Nanobody design against a Tsi6 domain-containing protein

The target was a Tsi6 domain-containing protein from Bacteroidota, or possibly one domain of it: MYTDLEDNLTKKYYHEIVGKALLQAKEEYERSPDTPMNISFYNQLLDIKKTVIDHNEVYTKDEAYKKYPMAVMITRNFVAEEANIDYANMLKDIVWGISLYPTMIEE

The starting binder was a nanobody (VHH) of 116 residues: QLQLVESGGGLVQAGGSLRLSCTASGSAYFAGWFRQGPGKEREFVAVIIGDSGITYYVDSVKGRFTISRDNAKNTLYLQMNSLKSEDTAVYYCAASPGDPFKFGYWGKGTRVTVSS

Backbone model:
């Protein structure tokens, strides 16, 4: 059962869900590399980890949604969203959390 | 609690236009439109995000529909042009308390029927 980020808005939890999403995205890409969405999600998650978490780059809400469309992509893809609703909600939360990350408490 | 009320639905001939409105009882941070056609699942139509008003659309309505909002009136709009029979649906306004794609508040819907 996935816990929404807004119910545990901490850097520790954000790192955890980014890590879990990266594992899922990598597995889906390796299983089905011909699906453009799979490589796109994997690359976006890698870039989010590098820029937001590792390098502490700061983004406004508008900048985050412009740079990382994966929340829009999964919302528009009803079949993929329904197939793994917890993963879909995790991807949405990861993008939503980008602009909030600098202000999240550690734990 | 945020309450959302849609209006502007009706019967229209193919090729025609309608403008849907959604009035919120308070500030709406994130707002979008979904629709549910006869015998179909509810589907994403459009969303407007942030202060700069970034918009996204489902491909089937791109170039025909325009989402916009009036923050002073707490009102979201969907301008629907070049309507097709496949646009026949109940249209729902949605808003989110946090993540703009995890919509927690929904209107009752307004019916749009596009006739040949």

The site was mostly helical. Target Tyr65, Ala71, Val72, Thr75, Phe78 and Trp96 offered surface for packing, alongside charged residues such as Asp4, Lys61, Asp62 and Asp93. Numbering is sequential along each chain and follows no antibody scheme. All structures and outcomes here were computed predictions, not measurements. Each trial was compared with the parent sequence, the best design up to that point, and all mutations were in the binder.

Trial 1 made Ser52Asp, at a serine that hydrogen-bonded to target Asp62 through both backbone and side chain. The variant scored far below the parent sequence and could not be placed reliably on the target. A carboxylate on so short a side chain may have been unable to avoid the negative charge of target Asp62.

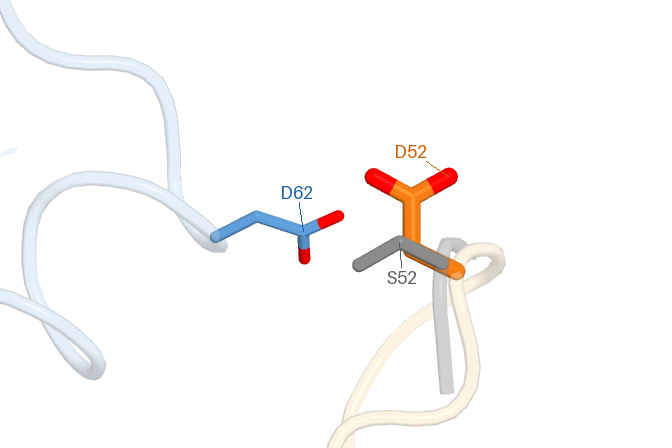
Ser52Asp laid onto the parent's pose, with the old side chain in gray, the new one in orange and target Asp62 in blue. The close-ups each come from a single predicted structure, whose polar contacts are dashed; the text follows the consensus of the predictions, so the two can differ.

In trial 2, Ile54Lys replaced a side chain that rested against target Asp62. This scored far below the parent sequence, with no dependable binding mode. Although lysine could in principle pair with the aspartate, the compact, branched isoleucine probably supplied packing that a flexible charged chain could not.

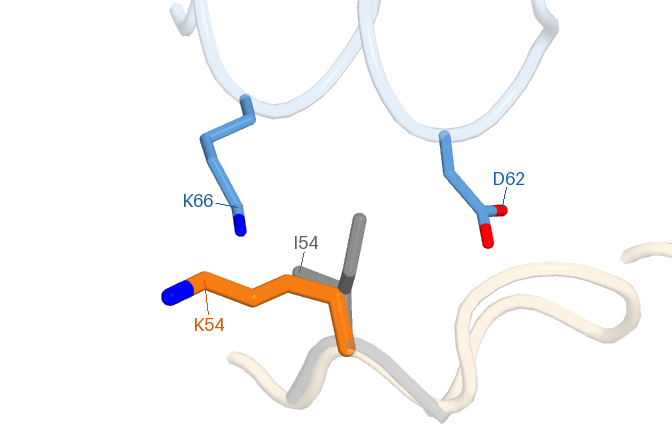
Ile54Lys on the parent's pose, beside target Asp62 and Lys66.

Trial 3 combined Ser52Ala + Gly98Pro + Phe101Tyr. The serine bonded to target Asp62, and the glycine grazed target Glu6 and Trp96. The phenylalanine lay among target Tyr65, Ala71, Val72, Thr75 and Lys92, its backbone bonded to that lysine. The combination scored far below the parent sequence, and its placement was uncertain. A lost hydrogen bond, a stiffer loop or a new hydroxyl in largely nonpolar surroundings could each have been responsible.

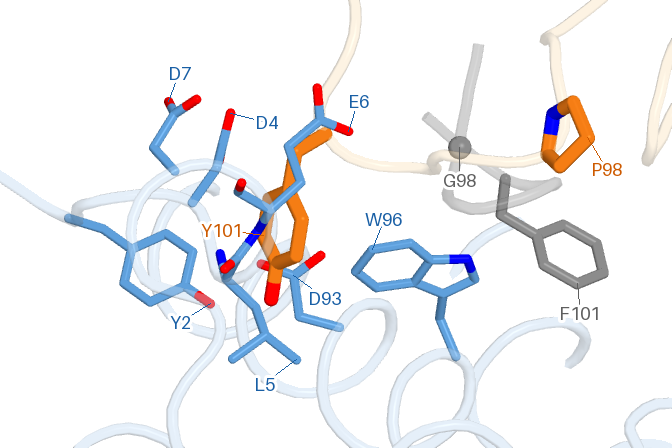
Phe101Tyr and Gly98Pro on the parent's pose, with target residues including Asp4, Glu6, Asp93 and Trp96.

Ile49Thr + Tyr56Lys + Phe101Leu, in trial 4, changed residues that all met target Tyr65. The isoleucine and phenylalanine packed against it, while the tyrosine bonded to its backbone and touched target Val72. The result scored far below the parent sequence, and no convincing complex emerged. Removing so much nonpolar surface at once was a plausible cause.

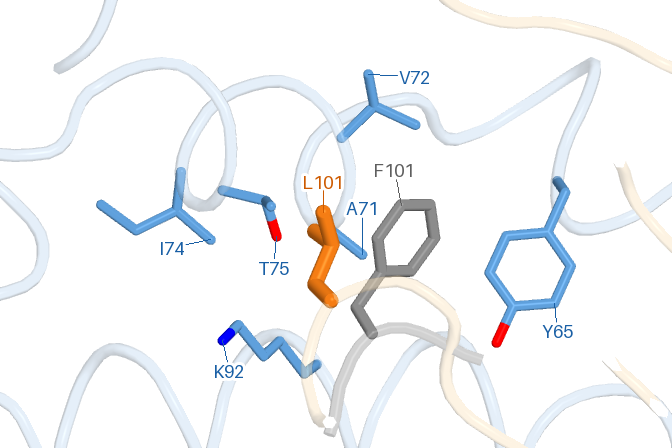
Phe101Leu on the parent's pose, among target Tyr65, Ala71, Val72, Ile74, Thr75 and Lys92.

Trial 5 introduced Gly50Pro + Tyr56Trp + Pro100Gly. The glycine only brushed target Asp62, the tyrosine met target Tyr65 and Val72, and the proline lay against target Tyr65 and Trp96. It scored far below the parent sequence, without a settled position on the target. Exchanging glycine and proline alters backbone freedom, so the loops may have changed shape, or the larger tryptophan may have fitted poorly.

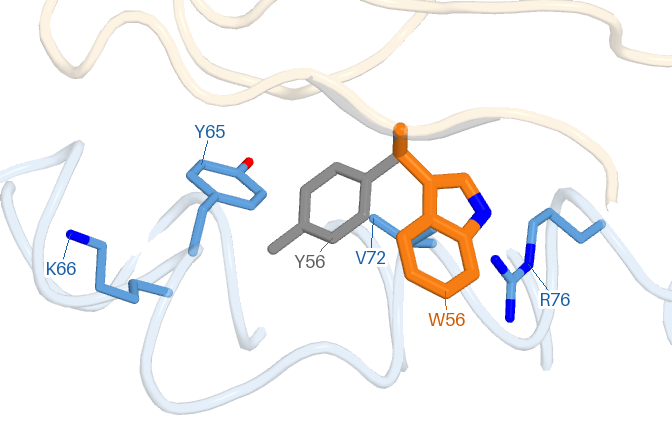
Tyr56Trp on the parent's pose, near target Tyr65, Lys66, Val72 and Arg76.

Gly98Thr, the only mutation in trial 6, added a side chain where the binder lightly touched target Glu6 and Trp96. The variant scored far below the parent sequence and had no reliable pose. Such faint contacts did not explain the loss, but the loop may have needed glycine's flexibility or lacked room for a branched residue.

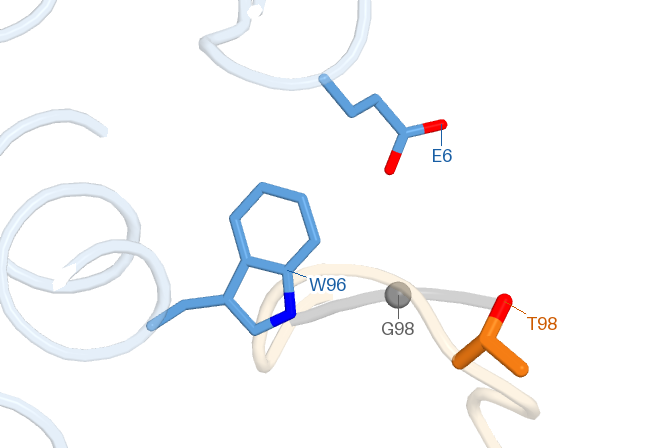
Gly98Thr on the parent's pose, next to target Glu6 and Trp96.

Trial 7 made Gly50Phe + Asp51Thr + Tyr56Phe. The glycine and aspartate scarcely reached target Asp62, whereas the tyrosine hydrogen-bonded to the backbone of target Tyr65. Together they scored far below the parent sequence, leaving the new contacts undefined. Phenylalanine lacks the hydroxyl for that bond, though a bulky ring in place of glycine could have mattered as much.

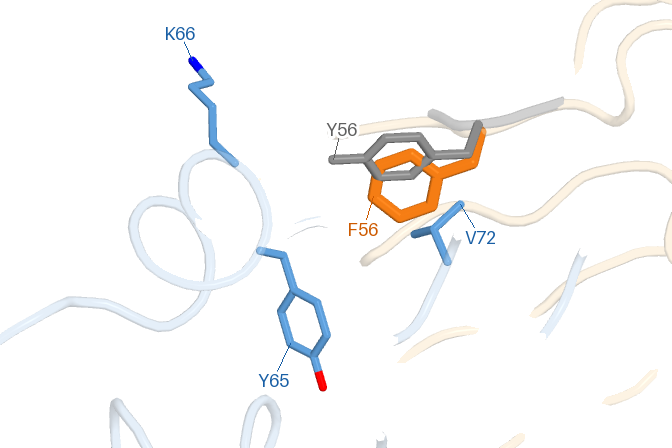
Tyr56Phe on the parent's pose, with target Tyr65, Lys66 and Val72.

In trial 8, Ser52Asp + Ile54Phe + Tyr56Leu altered the serine and isoleucine at target Asp62 and the tyrosine at target Tyr65 and Val72. This design scored far below the parent sequence and could not be positioned with confidence. Ser52Asp had done the same alone, so little could be learned about its companions.

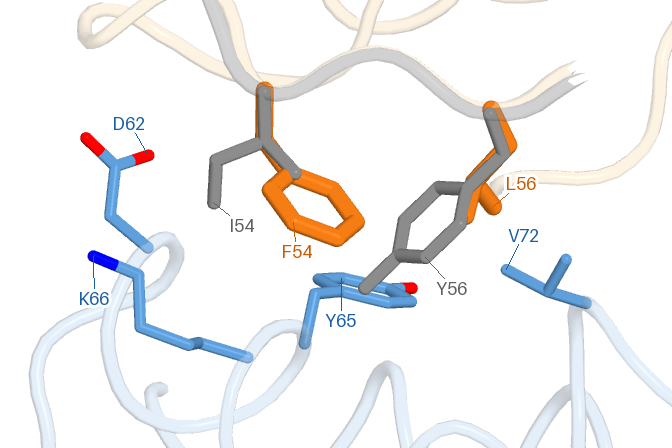
Tyr56Leu and Ile54Phe on the parent's pose, with target Asp62, Tyr65, Lys66 and Val72.

Trial 9 was Ser52Asn + Tyr56Phe + Lys102Asn. Besides the serine and tyrosine bonded to target Asp62 and Tyr65, it changed a lysine that formed salt bridges with target Asp4 and Asp93 and touched target Asn89. It scored far below the parent sequence, with no trustworthy arrangement of the chains. Losing hydroxyls and a positive charge may have loosened several parts of the interface together.

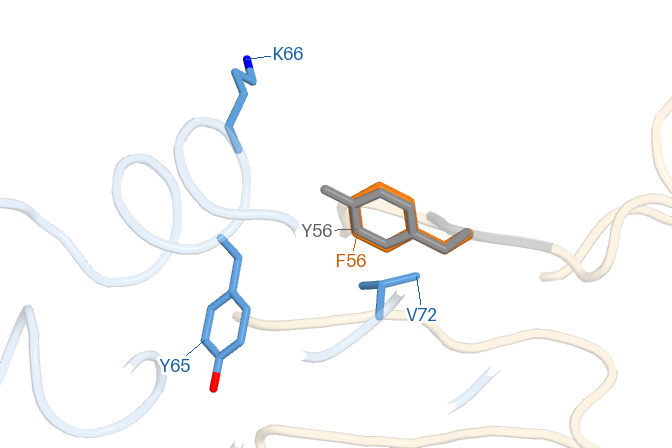
Tyr56Phe on the parent's pose, beside target Tyr65, Lys66 and Val72.

Trial 10 made Pro100Arg, at the proline lying against target Tyr65 and Trp96. It scored far above the parent sequence and took its place. The arginine formed salt bridges with target Asp4, Glu6 and Asp93 and packed against target Glu6 and Trp96. The gain probably came from putting a long, positive side chain into an acidic cluster whose charge proline could not offset.

The surrounding interface shifted too. Binder Phe34 gained contact with target Thr75 and Phe78, and binder Phe44 with target Val72, while binder Glu41 left target Phe78 and binder Phe101 left target Lys92.

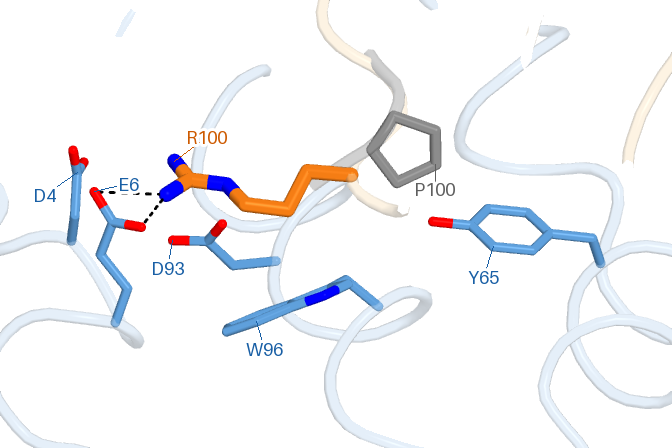
Pro100Arg with target Asp4, Glu6, Tyr65, Asp93 and Trp96.

Trial 11 applied Ile54Asp + Arg100Val + Phe101Asn to the new parent. The isoleucine touched target Asp62 and Lys66, the arginine engaged the acidic cluster, and the phenylalanine covered target Ala71, Val72 and Thr75. The variant scored far below the parent sequence and lacked a credible pose. Each change plausibly contributed, by putting an acid beside an acid, removing salt bridges or making a nonpolar contact polar.

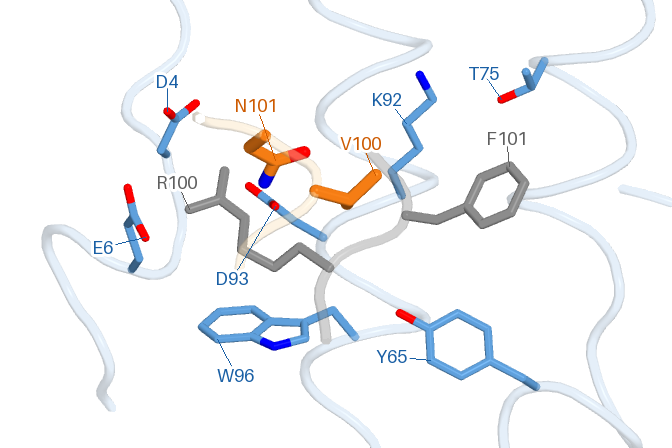
Phe101Asn and Arg100Val on the parent's pose, with target residues including Asp4, Glu6, Tyr65, Thr75 and Asp93.

Tyr29Val, in trial 12, replaced a tyrosine that packed against target Lys61 and Tyr65 and hydrogen-bonded to the backbone and side chain of target Asp62. The mutant scored far below the parent sequence, and its binding mode was unresolved. Valine has neither the reach nor the hydroxyl, which suggested that the tyrosine served as an anchor.

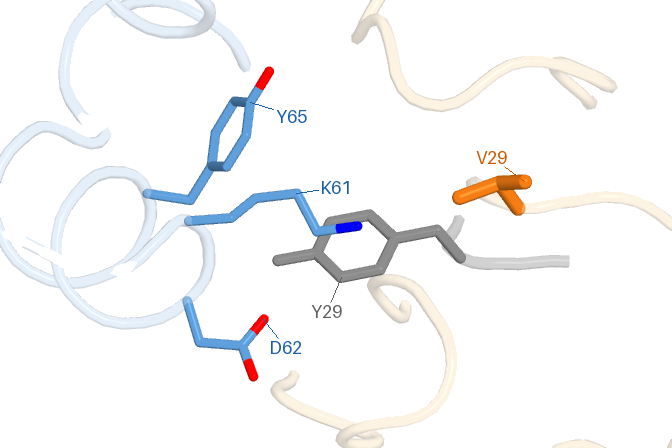
Tyr29Val beside target Lys61, Asp62 and Tyr65.

Trial 13 made Lys102Arg, at a lysine that no longer held any consistent contact with the target. It scored about level with the parent sequence and was not kept. The arginine formed salt bridges with target Asp4 and Asp93 and touched target Asn89. Binder Arg100 already engaged those acids, which may be why the new contacts added so little.

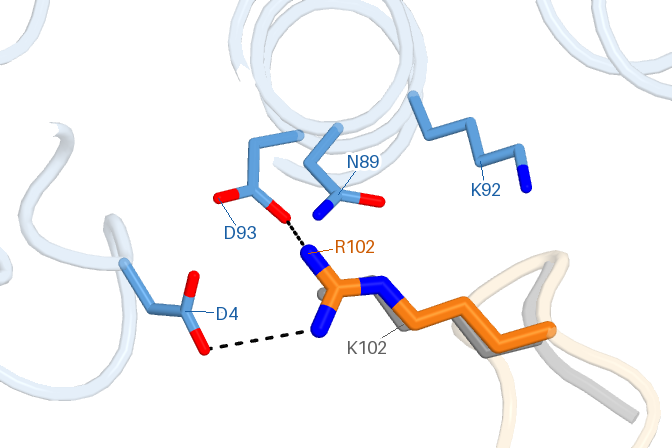
Lys102Arg with target Asp4, Asn89, Lys92 and Asp93.

In trial 14, Asp99Leu changed an aspartate that formed a salt bridge with target Lys61, hydrogen-bonded to target Trp96 and bonded through its backbone to target Tyr65. This scored below the parent sequence. The leucine met only target Trp96, through packing and a backbone hydrogen bond. Binder Arg100 also lost its salt bridge to target Glu6, and binder Phe34 left target Phe78. The aspartate's polar contacts probably helped align the loop, a role that nonpolar packing did not fill.

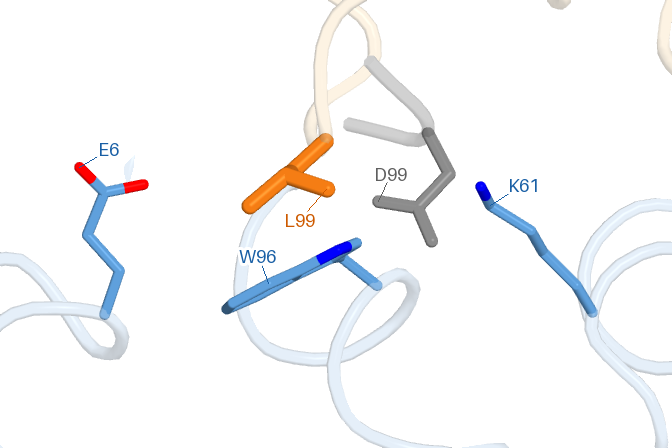
Asp99Leu near target Glu6, Lys61 and Trp96.

Ser52Glu, in trial 15, replaced the serine hydrogen-bonded to target Asp62. It scored about the same as the parent sequence, which was retained. The glutamate kept the backbone bond and packed against that aspartate despite their like charges, while binder Phe34 lost contact with target Phe78. Added packing may have balanced the repulsion. Glutamate's extra length might explain the contrast with Ser52Asp, but the two were made on different parents.

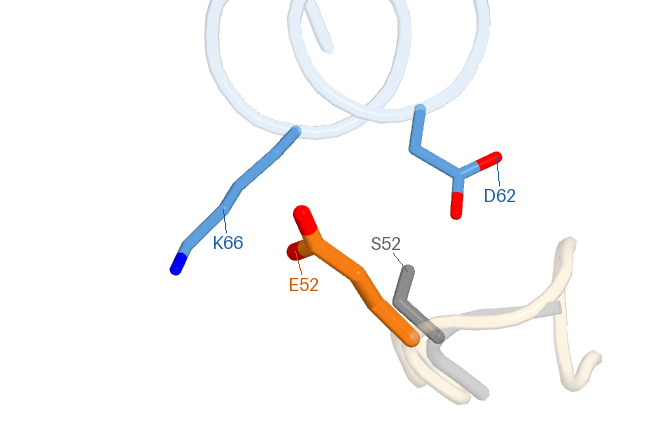
Ser52Glu beside target Asp62 and Lys66.

Trial 16 combined Phe30Ile + Ser52Glu + Lys102Arg. The phenylalanine rested on target Tyr65, the serine bonded to target Asp62, and the lysine had no regular partner. The combination scored above the parent sequence, and all three mutations were carried forward. The isoleucine still touched target Tyr65, and the glutamate sat against target Asp62 as in trial 15. Binder Arg102 paired with target Asp4 and Asp93, packed against target Asn89 and bonded to its backbone.

Binder Arg100 gave up target Asp93, so the arginines now shared the acidic cluster. Binder Glu41 replaced Phe34 against target Phe78, binder Phe44 gained target Thr75, and binder Asp51 came near the like charge of target Asp62. Ser52Glu and Lys102Arg had each been neutral, and Phe30Ile was not tried alone, so the gain could have come from the isoleucine or from the mutations acting together.

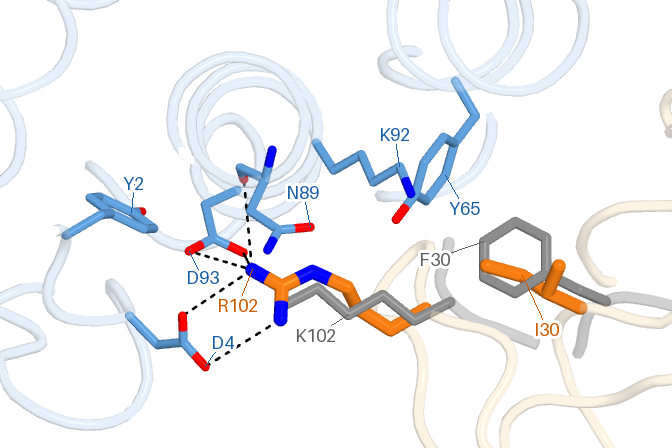
Lys102Arg and Phe30Ile with target Tyr2, Asp4, Tyr65, Asn89, Lys92 and Asp93.

Trial 17 made Arg100Asn, at the arginine that now paired with target Asp4 and Glu6 and lay against target Trp96. The variant scored below the parent sequence. Asparagine retained only the tryptophan contact. Binder Phe101 regained target Lys92 but lost a backbone bond to target Tyr65, and binder Val47 left target Val72. A short, neutral side chain apparently could not satisfy the acids, even with binder Arg102 present.

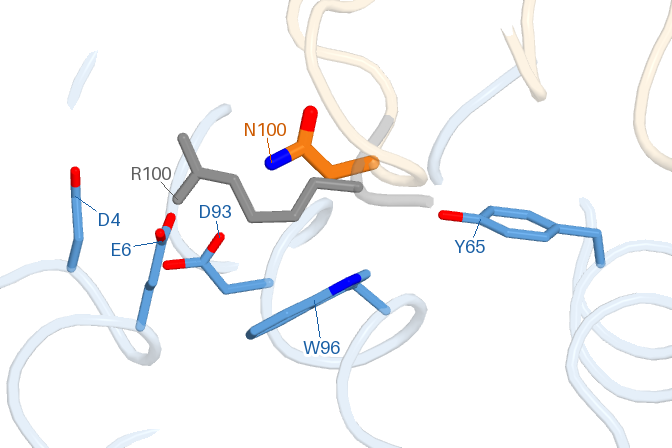
Arg100Asn with target Asp4, Glu6, Tyr65, Asp93 and Trp96.

Trial 18 introduced Asp51Arg + Asp99Trp + Arg100Val. Binder Asp51 bonded through its backbone to target Asp62, binder Asp99 held target Lys61, Tyr65 and Trp96, and the arginine paired with target Asp4 and Glu6. The design scored far below the parent sequence and gave no clear complex. Any relief of repulsion at position 51 was probably outweighed at positions 99 and 100, where other single substitutions had already been costly.

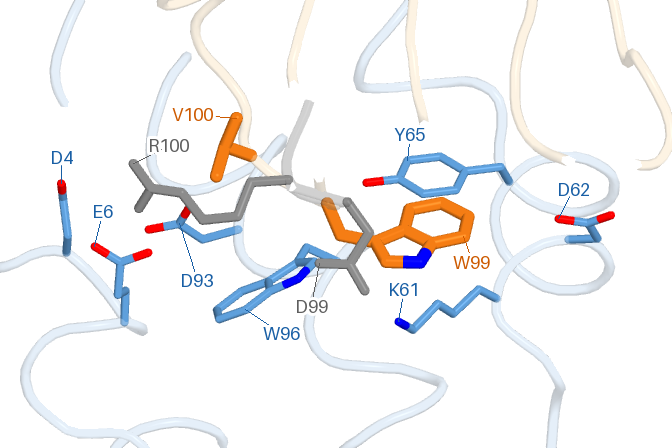
Asp99Trp and Arg100Val on the parent's pose, with target residues including Asp4, Glu6, Lys61, Tyr65 and Trp96.

In trial 19, Glu52Ser + Tyr56Leu + Asp99Leu changed the glutamate at target Asp62, the tyrosine at target Tyr65, Pro69 and Val72, and the aspartate paired with target Lys61. It scored far below the parent sequence and could not be placed reliably. On the previous parent, serine and glutamate had been interchangeable and Asp99Leu had cost less than this, so losing the tyrosine may have deepened the fall.

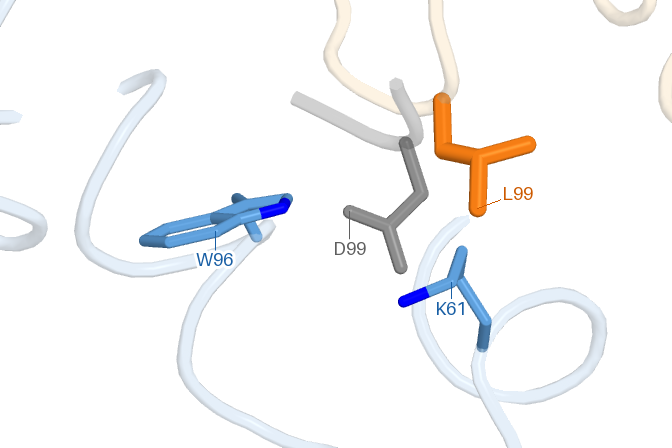
Asp99Leu on the parent's pose, beside target Lys61 and Trp96.

The best design came from trial 16 and carried Phe30Ile + Ser52Glu + Pro100Arg + Lys102Arg. It scored far above the starting nanobody, and its interface was predicted with confidence.

Its sequence was: QLQLVESGGGLVQAGGSLRLSCTASGSAYIAGWFRQGPGKEREFVAVIIGDEGITYYVDSVKGRFTISRDNAKNTLYLQMNSLKSEDTAVYYCAASPGDRFRFGYWGKGTRVTVSS

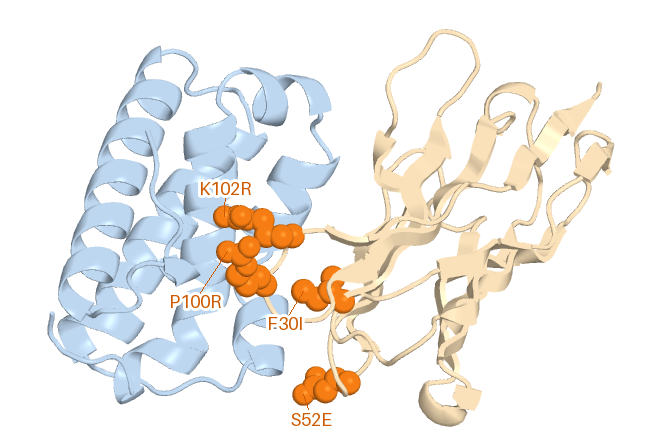
The whole final complex, with the target in pale blue, the binder in pale orange and the side chains that differ from the start as orange spheres.

The predictions most clearly favored long, positive side chains facing target Asp4, Glu6 and Asp93. Arginine at binder position 100 gave the only large gain, while arginine at 102 belonged to an improvement only in combination. The same loop did best with glycine at 98 and with aspartate at 99, opposite target Lys61. Around target Asp62, the predictions favored the ring and hydroxyl of binder Tyr29 and the nonpolar branch of binder Ile54. Binder Tyr56 and Phe101 covered the surface around target Tyr65 and Val72, and every variant that changed either scored far below its parent, although neither was mutated alone.

Binder position 52 accepted serine or glutamate, and position 30 packed against target Tyr65 as either phenylalanine or isoleucine. The changes to avoid for predicted binding were valine at binder position 29, aspartate at 52, lysine at 54, threonine at 98, and uncharged replacements for the salt-bridging residues at 99 and 100.